Scientist: The target is an RpiR family transcriptional regulator: MFSNQVLNQFSELDYEVYNFILKNSEKIPYMTIREFANEAHVSTTTIARFCRKVNCNGFSEFKIRYKMEQESTKPMKQGFDSSSIIDFFQRIETESFHEQLKSIANIIAEKKQIIFLGIGNSGIIAEYASRYFCNIGIFATGINNPMFPINLEFPKESIIIILSVEGETDILIENSELIKQCNSTVVSITNSKNSTLAKISDYNISYYIQRERTVYKKMKVDITSQLPAVYIVEALAKLAVQRKQG

The starting nanobody, numbered sequentially along its chain, is: EVQLVESGGRLVRTGGSLRLSCAASGYTSGSYATGWFRQAPGKEREVVAAINLRLGGTWYADSVKGRFTISRDNAKNTVYLQMNSLKPEDTAVYYCARPRGANSLDFSPSEFYYWGQGTQVTVSS

Here is the predicted structure of the unmutated complex.
């Protein structure tokens, strides 16, 4: 029900509803529309309009189809469908997205200290990002450690780029707040611009890819693709080099 | 709720200067962006300039770069647009706006949630 074609037509508010669904996937079939509206901080009219966009006549039909699709998609097939990745890259091939990347890259190019920060899979991407920047000629540091000592003062000429798919990881949110007390620039790269991390950052780059989760030992594990984050990091590096050469 | 009130719009001659003010009251945490937009008769609303309120970073549309300067006074909760070397094509209603969420650096009007009432700027030949 969440095809790339449907996702491409989502407004900012539609992505808020969509992200709430992804965070609460096990609860959705059992919620009333009013419970959903209260917890997602949106109107019931917004939810009804969202349901129509995903080709449902209302929230009741949406819940039934959502539950049926959850049951029919487990276990996941071992194949990989590249069409969703192609659709993602087609969606971001706009002048608007390119100008967003260029604006952030210009800020990066003027900073003396560039730090990438993340945990889990995003922490590995932070390490990759710093290495890619160094290889292209721009010194950067990657930190894949939730216990990073944020009590150090950063100069105002530093930029900290925080990678987080969900943007709701408490330690990253707290670190962002501490970093801002140092007058450093905070940039977040997240799946949604409406996450907590995105909202408290000075700047945000969001990519809006379909969330993927699996259940392992009764815990939900986020396996959402990191391909958008990798693309953005590489694009930022290339644009920042171009800015320094101009 | 955030309320934005523009002021300072008036009639000026070509080549003249004008300063617009955007006073904000009320506040939602997590939004640092404020933008100036304009809408000429029969045209779509377009971004003119934007500023990051915490860091002071600025952005300008190509049509106004070098002529307009956006600035802030955080103590007064006010953002200014200094407009120099005004041209007849600068004639428009000018609005200040803030997004509800993250500062994405996407200056499409649809990405901004809070809007002022607008102030008219008219540049005569």
């Amino acid at each position: 029900m969440f095809s790339n074609q449907v996702l491409n037509q989502f407004s900012e508010l539609d992505y808020e509803v969509y992200n709430f669904i992804l965070k609460n996937s096990e609860k959705i079939p059992y919620m009333t529309i009013r419970e959903f509206a209260n917890e997602a901080h949106v109107s019931t009219t917004t939810i009804a309009r969202f349901c129509r966009k995903v080709n449902c006549n209302g929230f009741s039909e949406f819940k039934i189809r959502y539950k049926m699709e959850q049951e029919s998609t487990k276990p996941m097939k071992q194949g990989f469908d590249s069409s969703s990745i192609i659709d993602f890259f087609q969606r971001i091939e706009t002048e608007s997205f390119h100008e967003q990347l260029k604006s952030i890259a210009n800020i990066i190019a003027e900073k003396k200290q560039i730090i990438f920060l993340g945990i889990g899979n995003s922490g590995i991407i932070a390490e990759y990002a710093s290495r890619y920047f160094c290889n292209i000629g721009i010194f950067a540091t990657g930190i894949n450690n939730p216990m990073f000592p944020i009590n150090l003062e950063f100069p105002k000429e530093s930029i900290i780029i925080i990678l987080s798919v969900e943007g709701e990881t408490d330690i990253l949110i707290e670190n962002s707040e501490l970093i801002k007390q140092c007058n450093s620039t905070v940039v977040s790269i997240t799946n949604s611009k409406n996450s907590t991390l995105a909202k408290i950052s000075d700047y945000n780059i969001s990519y809006y890819i379909q969330r993927e989760r699996t259940v392992y030992k009764k815990m939900k594990v986020d396996i959402t693709s990191q391909l958008p984050a990798v693309y953005i990091v590489e694009a930022l590096a290339k644009l920042a080099v171009q800015r320094k050469q101009g | 709720e955030v309320q934005l009130v523009e002021s300072g719009g008036r009639l000026v001659r070509t080549g003249g200067s004008l300063r617009l003010s955007c006073a904000a009251s009320g506040y939602t945490s997590g939004s640092y962006a404020t933008g100036w937009f304009r809408q000429a008769p029969g045209k779509e609303r377009e971004v003119v300039a934007a500023i990051n309120l915490r860091l002071g970073g600025t952005w300008y549309a190509d049509s106004v770069k070098g002529r307009f300067t956006i600035s802030r006074d955080n103590a007064k909760n006010t953002v200014y647009l200094q407009m120099n070397s005004l041209k007849p094509e600068d004639t428009a209603v000018y609005y200040c706006a803030r997004p509800r969420g993250a500062n994405s650096l996407d200056f499409s009007p649809s990405e901004f949630y809070y809007w002022g009432q607008g102030t008219q700027v008219t540049v005569s030949s």

Colleague: All the structures and effects we discuss are computed predictions, plausible but not confirmed by measurement.

Scientist: The first mutant has Y32K and D106T. The binder's Tyr32 in CDR1 hydrogen-bonds to target Lys180, while its Asp106 in CDR3 hydrogen-bonds to target Ser96 and rests against Gln100. What happens?

Colleague: Predicted binding is weaker, so the start remains the baseline. The mutant has no reliable placement on the target. Disturbing either hydrogen bond could be responsible.

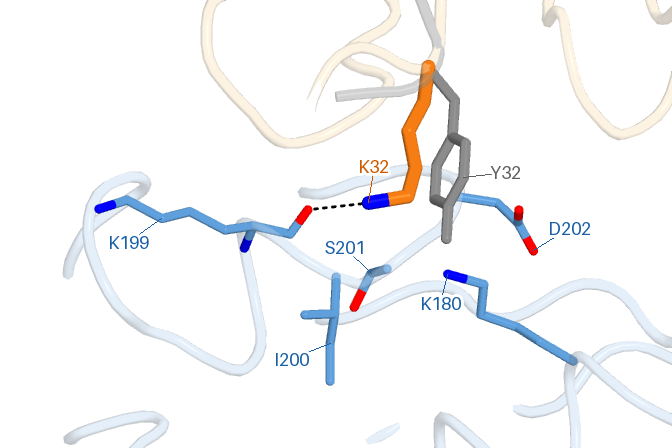
Y32K near target Lys180 and Asp202, with the old side chain gray, the new one orange and target residues blue. Here and below, any dashes link polar atoms that lie close in one sampled model; the text goes by what most predictions agree on, which may be fewer bonds.

Scientist: What about G57D in CDR2, where glycine only grazes target Tyr203?

Colleague: Predicted affinity rises, and this becomes the baseline. Asp57 hydrogen-bonds to Tyr203, and the binder's Asn52 trades its bond to the target's Asp202 backbone for one to Tyr203. A tyrosine hydroxyl can both donate and accept hydrogen bonds, so it probably benefits from these polar partners.

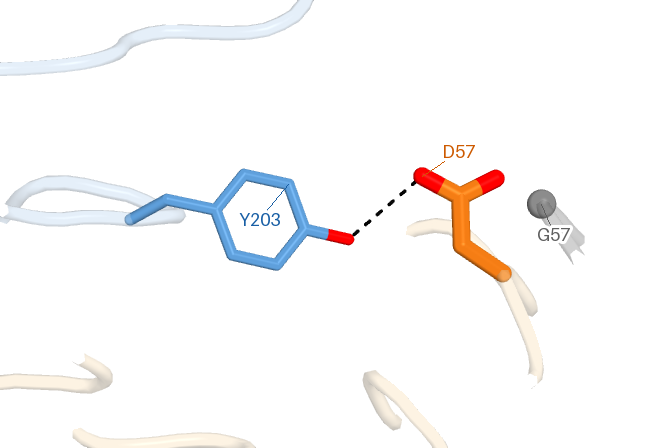
G57D beside target Tyr203.

Scientist: Next come D106Y and S110I in CDR3. The aspartate bonds to target Ser96, and the serine brushes target Asn38 and Glu39.

Colleague: The modelled interaction gets much weaker, and neither edit is kept. The new contacts are too uncertain to describe. Both edits put bulkier, greasier groups in place of small polar ones, which may fit poorly.

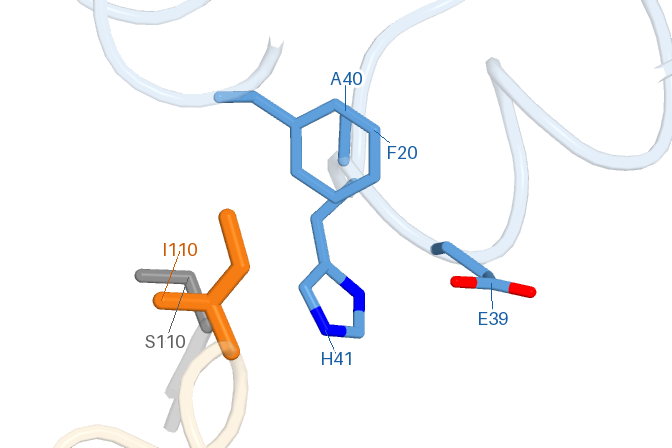
S110I with target Phe20, Glu39 and His41.

Scientist: And A33I with Y113D? Ala33 in CDR1 has no consistent target contact, and Tyr113 in CDR3 only skims target Arg34 and Asn38.

Colleague: Predicted binding is stronger, so both join the baseline. Ile33 lies against target Tyr203, while Asp113 makes no lasting contact. CDR3 adjusts too: Asn103 leaves Tyr203 for target Asp202 and a bond to the Ser201 backbone, Ser104 bonds to target Gln100 through its side chain instead of its backbone, and Asp106 loses its bond to target Ser96. Extra hydrophobic contact with Tyr203 is a plausible reason, though the pairing prevents crediting either edit.

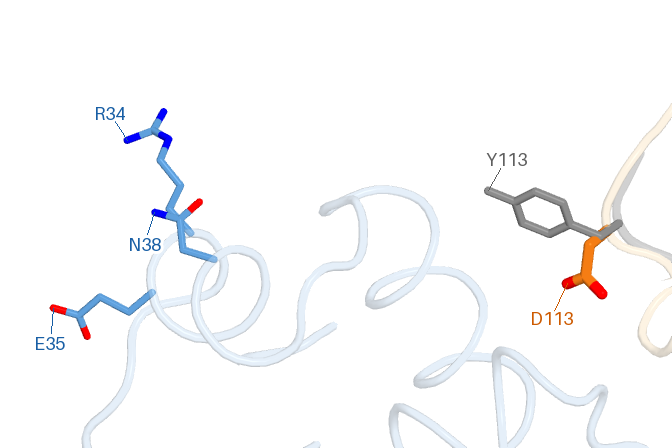
Y113D with target Arg34, Glu35 and Asn38.

Scientist: How do G101M and N103D fare? In CDR3, Gly101 lightly touches target Lys199. Asn103 contacts target Ser201 and Asp202, and shares a backbone-to-backbone hydrogen bond with target Asn204.

Colleague: Predicted affinity falls sharply, and the baseline stands. No dependable complex emerges. Aspartate lacks asparagine's side-chain hydrogen-bond donor and would bring negative charge near Asp202, but methionine might also crowd the loop.

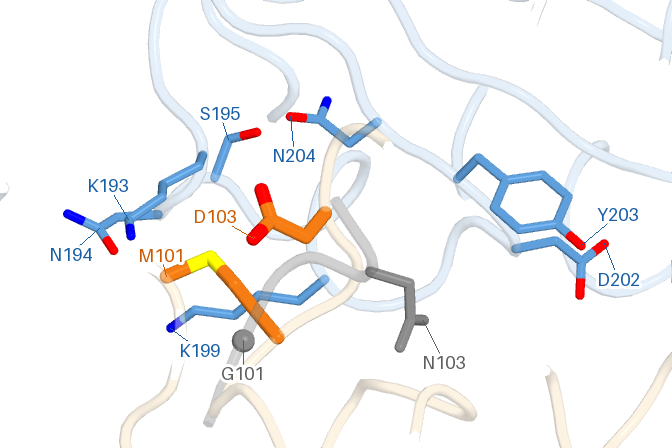
N103D and G101M laid onto the baseline's pose, near target Lys199, Asp202 and Asn204.

Scientist: Take R54K with E111R. Arg54 in CDR2 forms a salt bridge with target Asp202, leans on Lys180, and bonds to the backbones of Lys180 and Ser184. Glu111 in CDR3 forms a salt bridge with target Lys193.

Colleague: Predicted binding is far weaker, so both are dropped. The binder's position is unresolved. Lysine keeps the charge but probably cannot reproduce arginine's spread of hydrogen bonds, and Arg111 could repel Lys193.

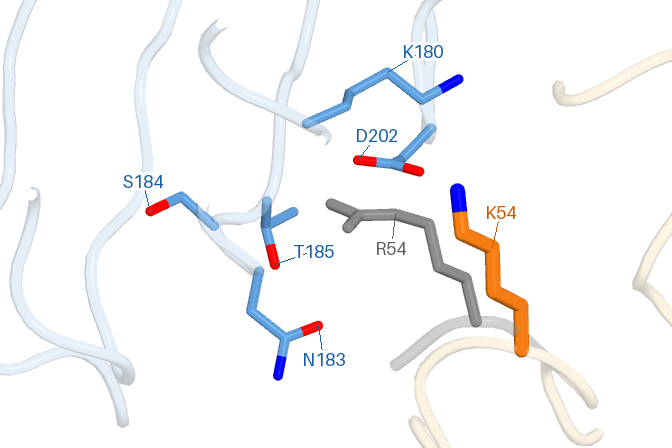
R54K among target Lys180, Ser184 and Asp202.

Scientist: Suppose N103D comes with L55S. Leu55 in CDR2 sits against target Thr185, Asp202 and Tyr203, and Asn103 still lies along target Ser201, Asp202 and Asn204.

Colleague: That makes the modelled interaction much weaker, with no trustworthy arrangement, and the baseline is unchanged. Two poor mutants now share N103D, which casts suspicion on it, although serine also gives up much of leucine's contact surface.

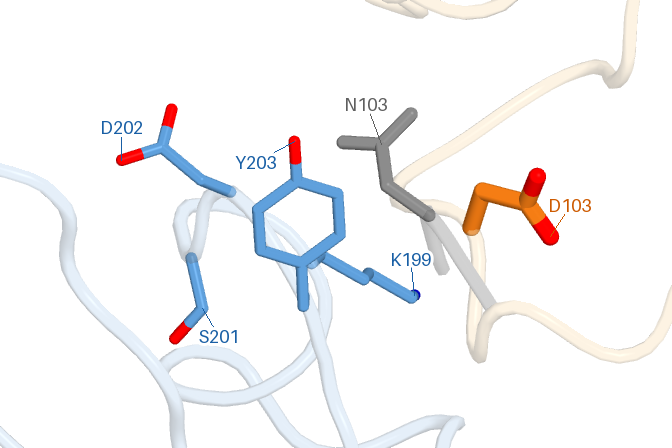
N103D with target Ser201, Asp202 and Tyr203.

Scientist: What of S104P and E111D? The binder's Ser104 bonds to target Gln100, and its Glu111 pairs with target Lys193.

Colleague: There is a large fall in predicted affinity, and neither carries forward. The contacts cannot be assigned with confidence. Proline removes the hydroxyl and constrains the backbone, while aspartate may be too short to reach Lys193.

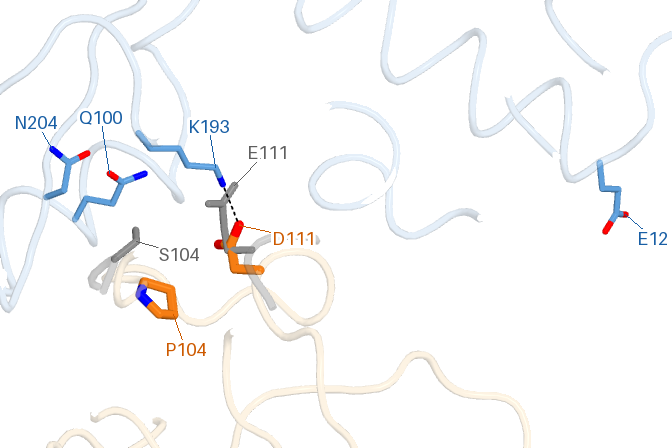
E111D and S104P with target Gln100, Lys193 and Asn204.

Scientist: Then L55D with D106N? The leucine covers target Thr185, Asp202 and Tyr203, and the binder's Asp106 rests on target Gln100.

Colleague: Predicted binding is much weaker, so we keep the baseline. No convincing binding geometry appears. A carboxylate at position 55 could repel Asp202, and losing the charge at 106 may also matter.

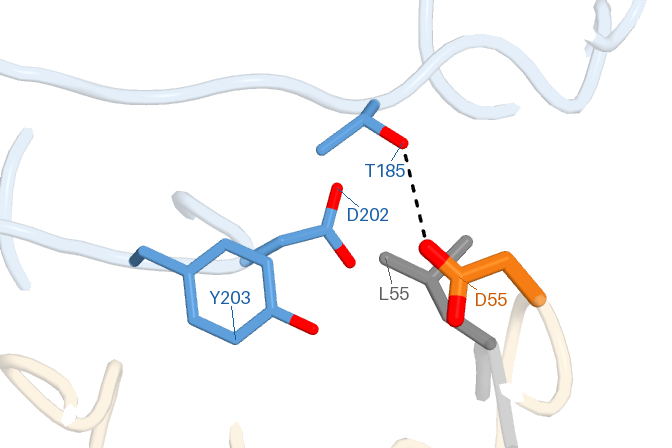
L55D facing target Thr185, Asp202 and Tyr203.

Scientist: How about A102G alone? This CDR3 alanine nestles against target Lys193, Ala198 and Asn204.

Colleague: Predicted affinity is about the same, and alanine stays. Gly102 only brushes target Lys193, Ala198 and Lys199, but the binder's Leu105 gains contact with target Gln100, and its Asp106 regains the bond to Ser96. Those gains may offset the missing methyl group.

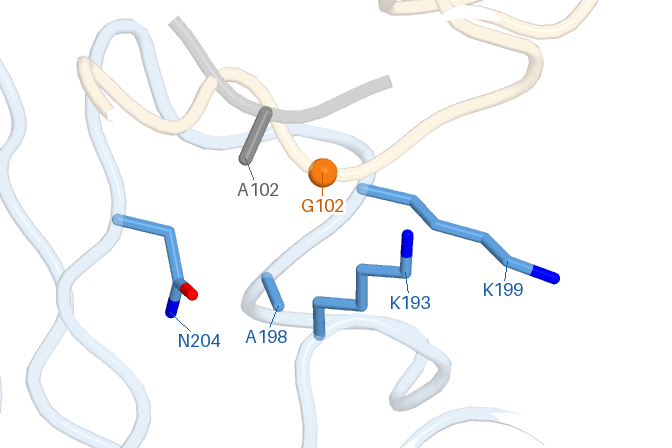
A102G with target Lys193, Ala198, Lys199 and Asn204.

Scientist: Consider L55F with D106Y, again replacing the leucine on target Thr185, Asp202 and Tyr203 and the aspartate on target Gln100.

Colleague: The modelled interaction gets far weaker, and both are set aside. Without a credible complex I can only infer that one or both aromatic rings are too bulky.

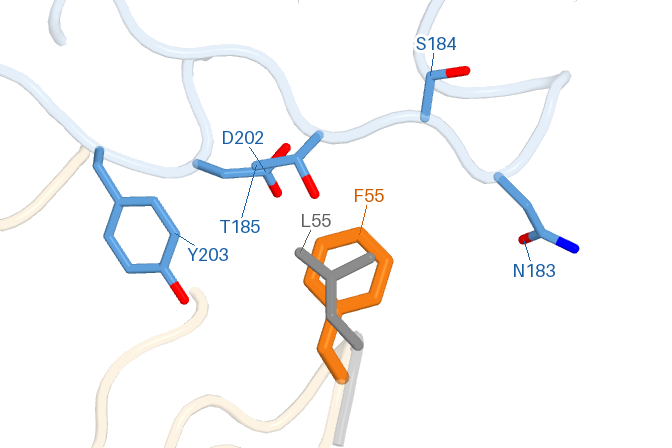
L55F near target Thr185, Asp202 and Tyr203.

Scientist: What does I33M do, given that the isoleucine lies against target Tyr203?

Colleague: It leaves predicted binding essentially unchanged, so Ile33 stays. Methionine hardly reaches Tyr203, and CDR3 loses the contacts of Ala102 with target Asn204, Asn103 with target Asp202, and Ser104 with target Gln100. The contacts don't explain why this is tolerated.

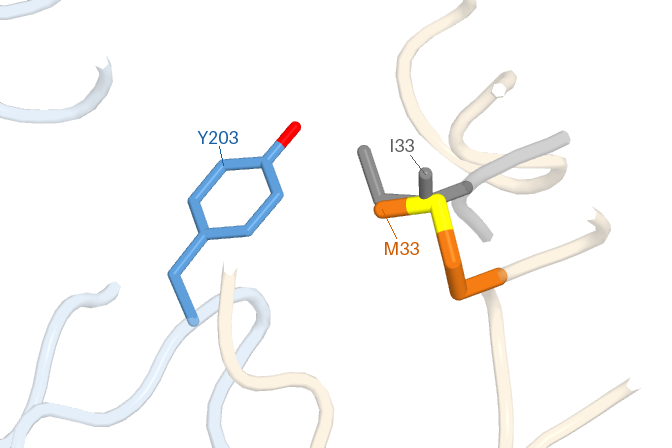
I33M beside target Tyr203.

Scientist: And L55T with S104T? Leu55 touches target Thr185, Asp202 and Tyr203, while Ser104 bonds to target Gln100.

Colleague: The modelled interaction gets stronger, and both enter the baseline. Thr55 gives up Thr185 but stays against Asp202 and Tyr203, adding a hydrogen bond to the tyrosine. Thr104 exchanges the Gln100 bond for contact with target Lys193. Threonine's compact combination of methyl and hydroxyl may suit these sites, but either edit could supply the gain.

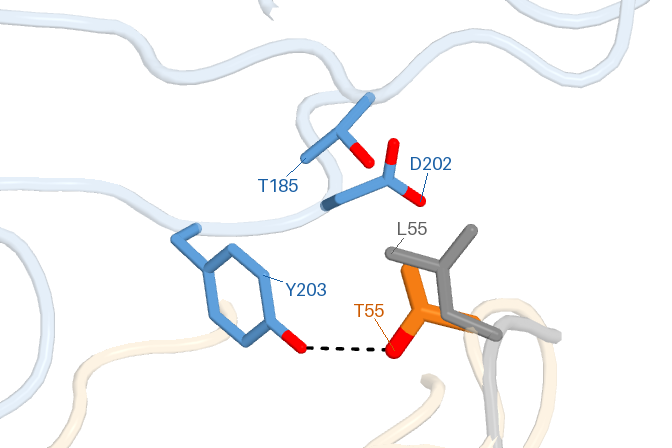
L55T with target Thr185, Asp202 and Tyr203.

Scientist: What happens with R54W and D106T? The arginine holds target Lys180, Ser184 and Asp202, and the aspartate touches target Gln100.

Colleague: Predicted affinity falls steeply, and the baseline holds. The mutant finds no well-defined position. Tryptophan cannot form arginine's salt bridge, a likely cost, though D106T may contribute.

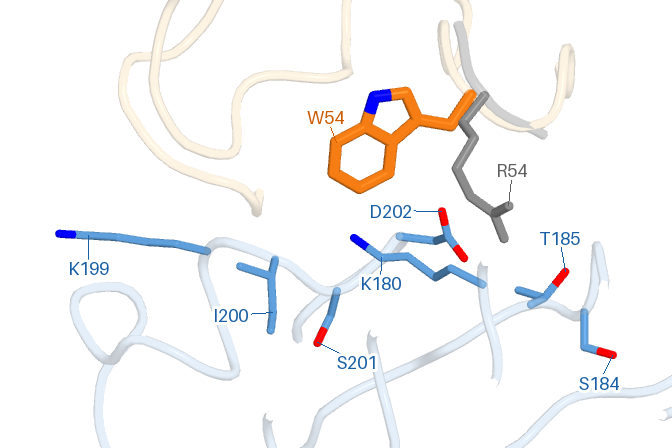
R54W laid onto the baseline's pose, near target Lys180, Ser184 and Asp202.

Scientist: Which design ranks best overall?

Colleague: The one carrying A33I, L55T, G57D, S104T and Y113D. Its predicted binding is far stronger than the start's, with moderate confidence in the interface. Its sequence is: EVQLVESGGRLVRTGGSLRLSCAASGYTSGSYITGWFRQAPGKEREVVAAINLRTGDTWYADSVKGRFTISRDNAKNTVYLQMNSLKPEDTAVYYCARPRGANTLDFSPSEFDYWGQGTQVTVSS

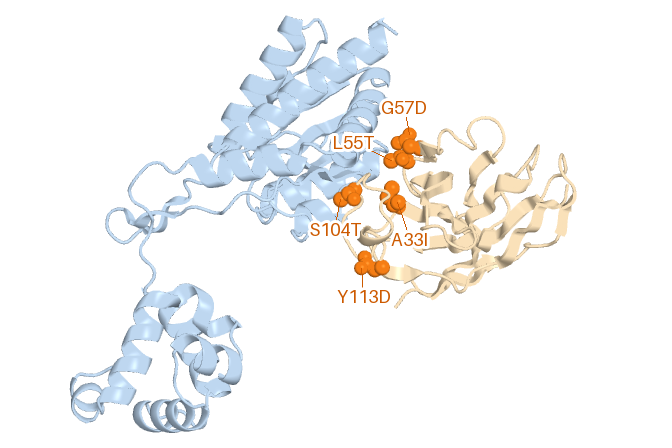
The whole final complex, with the target pale blue, the binder pale orange and side chains that differ from the start as orange spheres.

Scientist: So what does this target want from a binder?

Colleague: The predictions favor a grip on the target's Ser201 to Asn204 stretch, especially Tyr203. Small polar binder residues, Asn52, Thr55 and Asp57, hydrogen-bond to that tyrosine, while Trp59 and Leu105 provide hydrophobic contact. Leu105 also meets target Ser103 and Ile104.

Around that center, they favor keeping binder Arg54 for target Asp202 and the nearby backbone, Tyr32 for target Lys180, neutral Asn103 along the target backbone, Glu111 for target Lys193, and Asp106 beside target Gln100. Binder position 33 accepts isoleucine or methionine, 102 alanine or glycine, and 104 serine or threonine.

They argue against acids at binder positions 55 and 103, aromatic bulk at 54, 55 and 106, proline at 104, and a shorter or positive side chain at 111. Those cautions all come from paired edits, so each individual one remains an inference.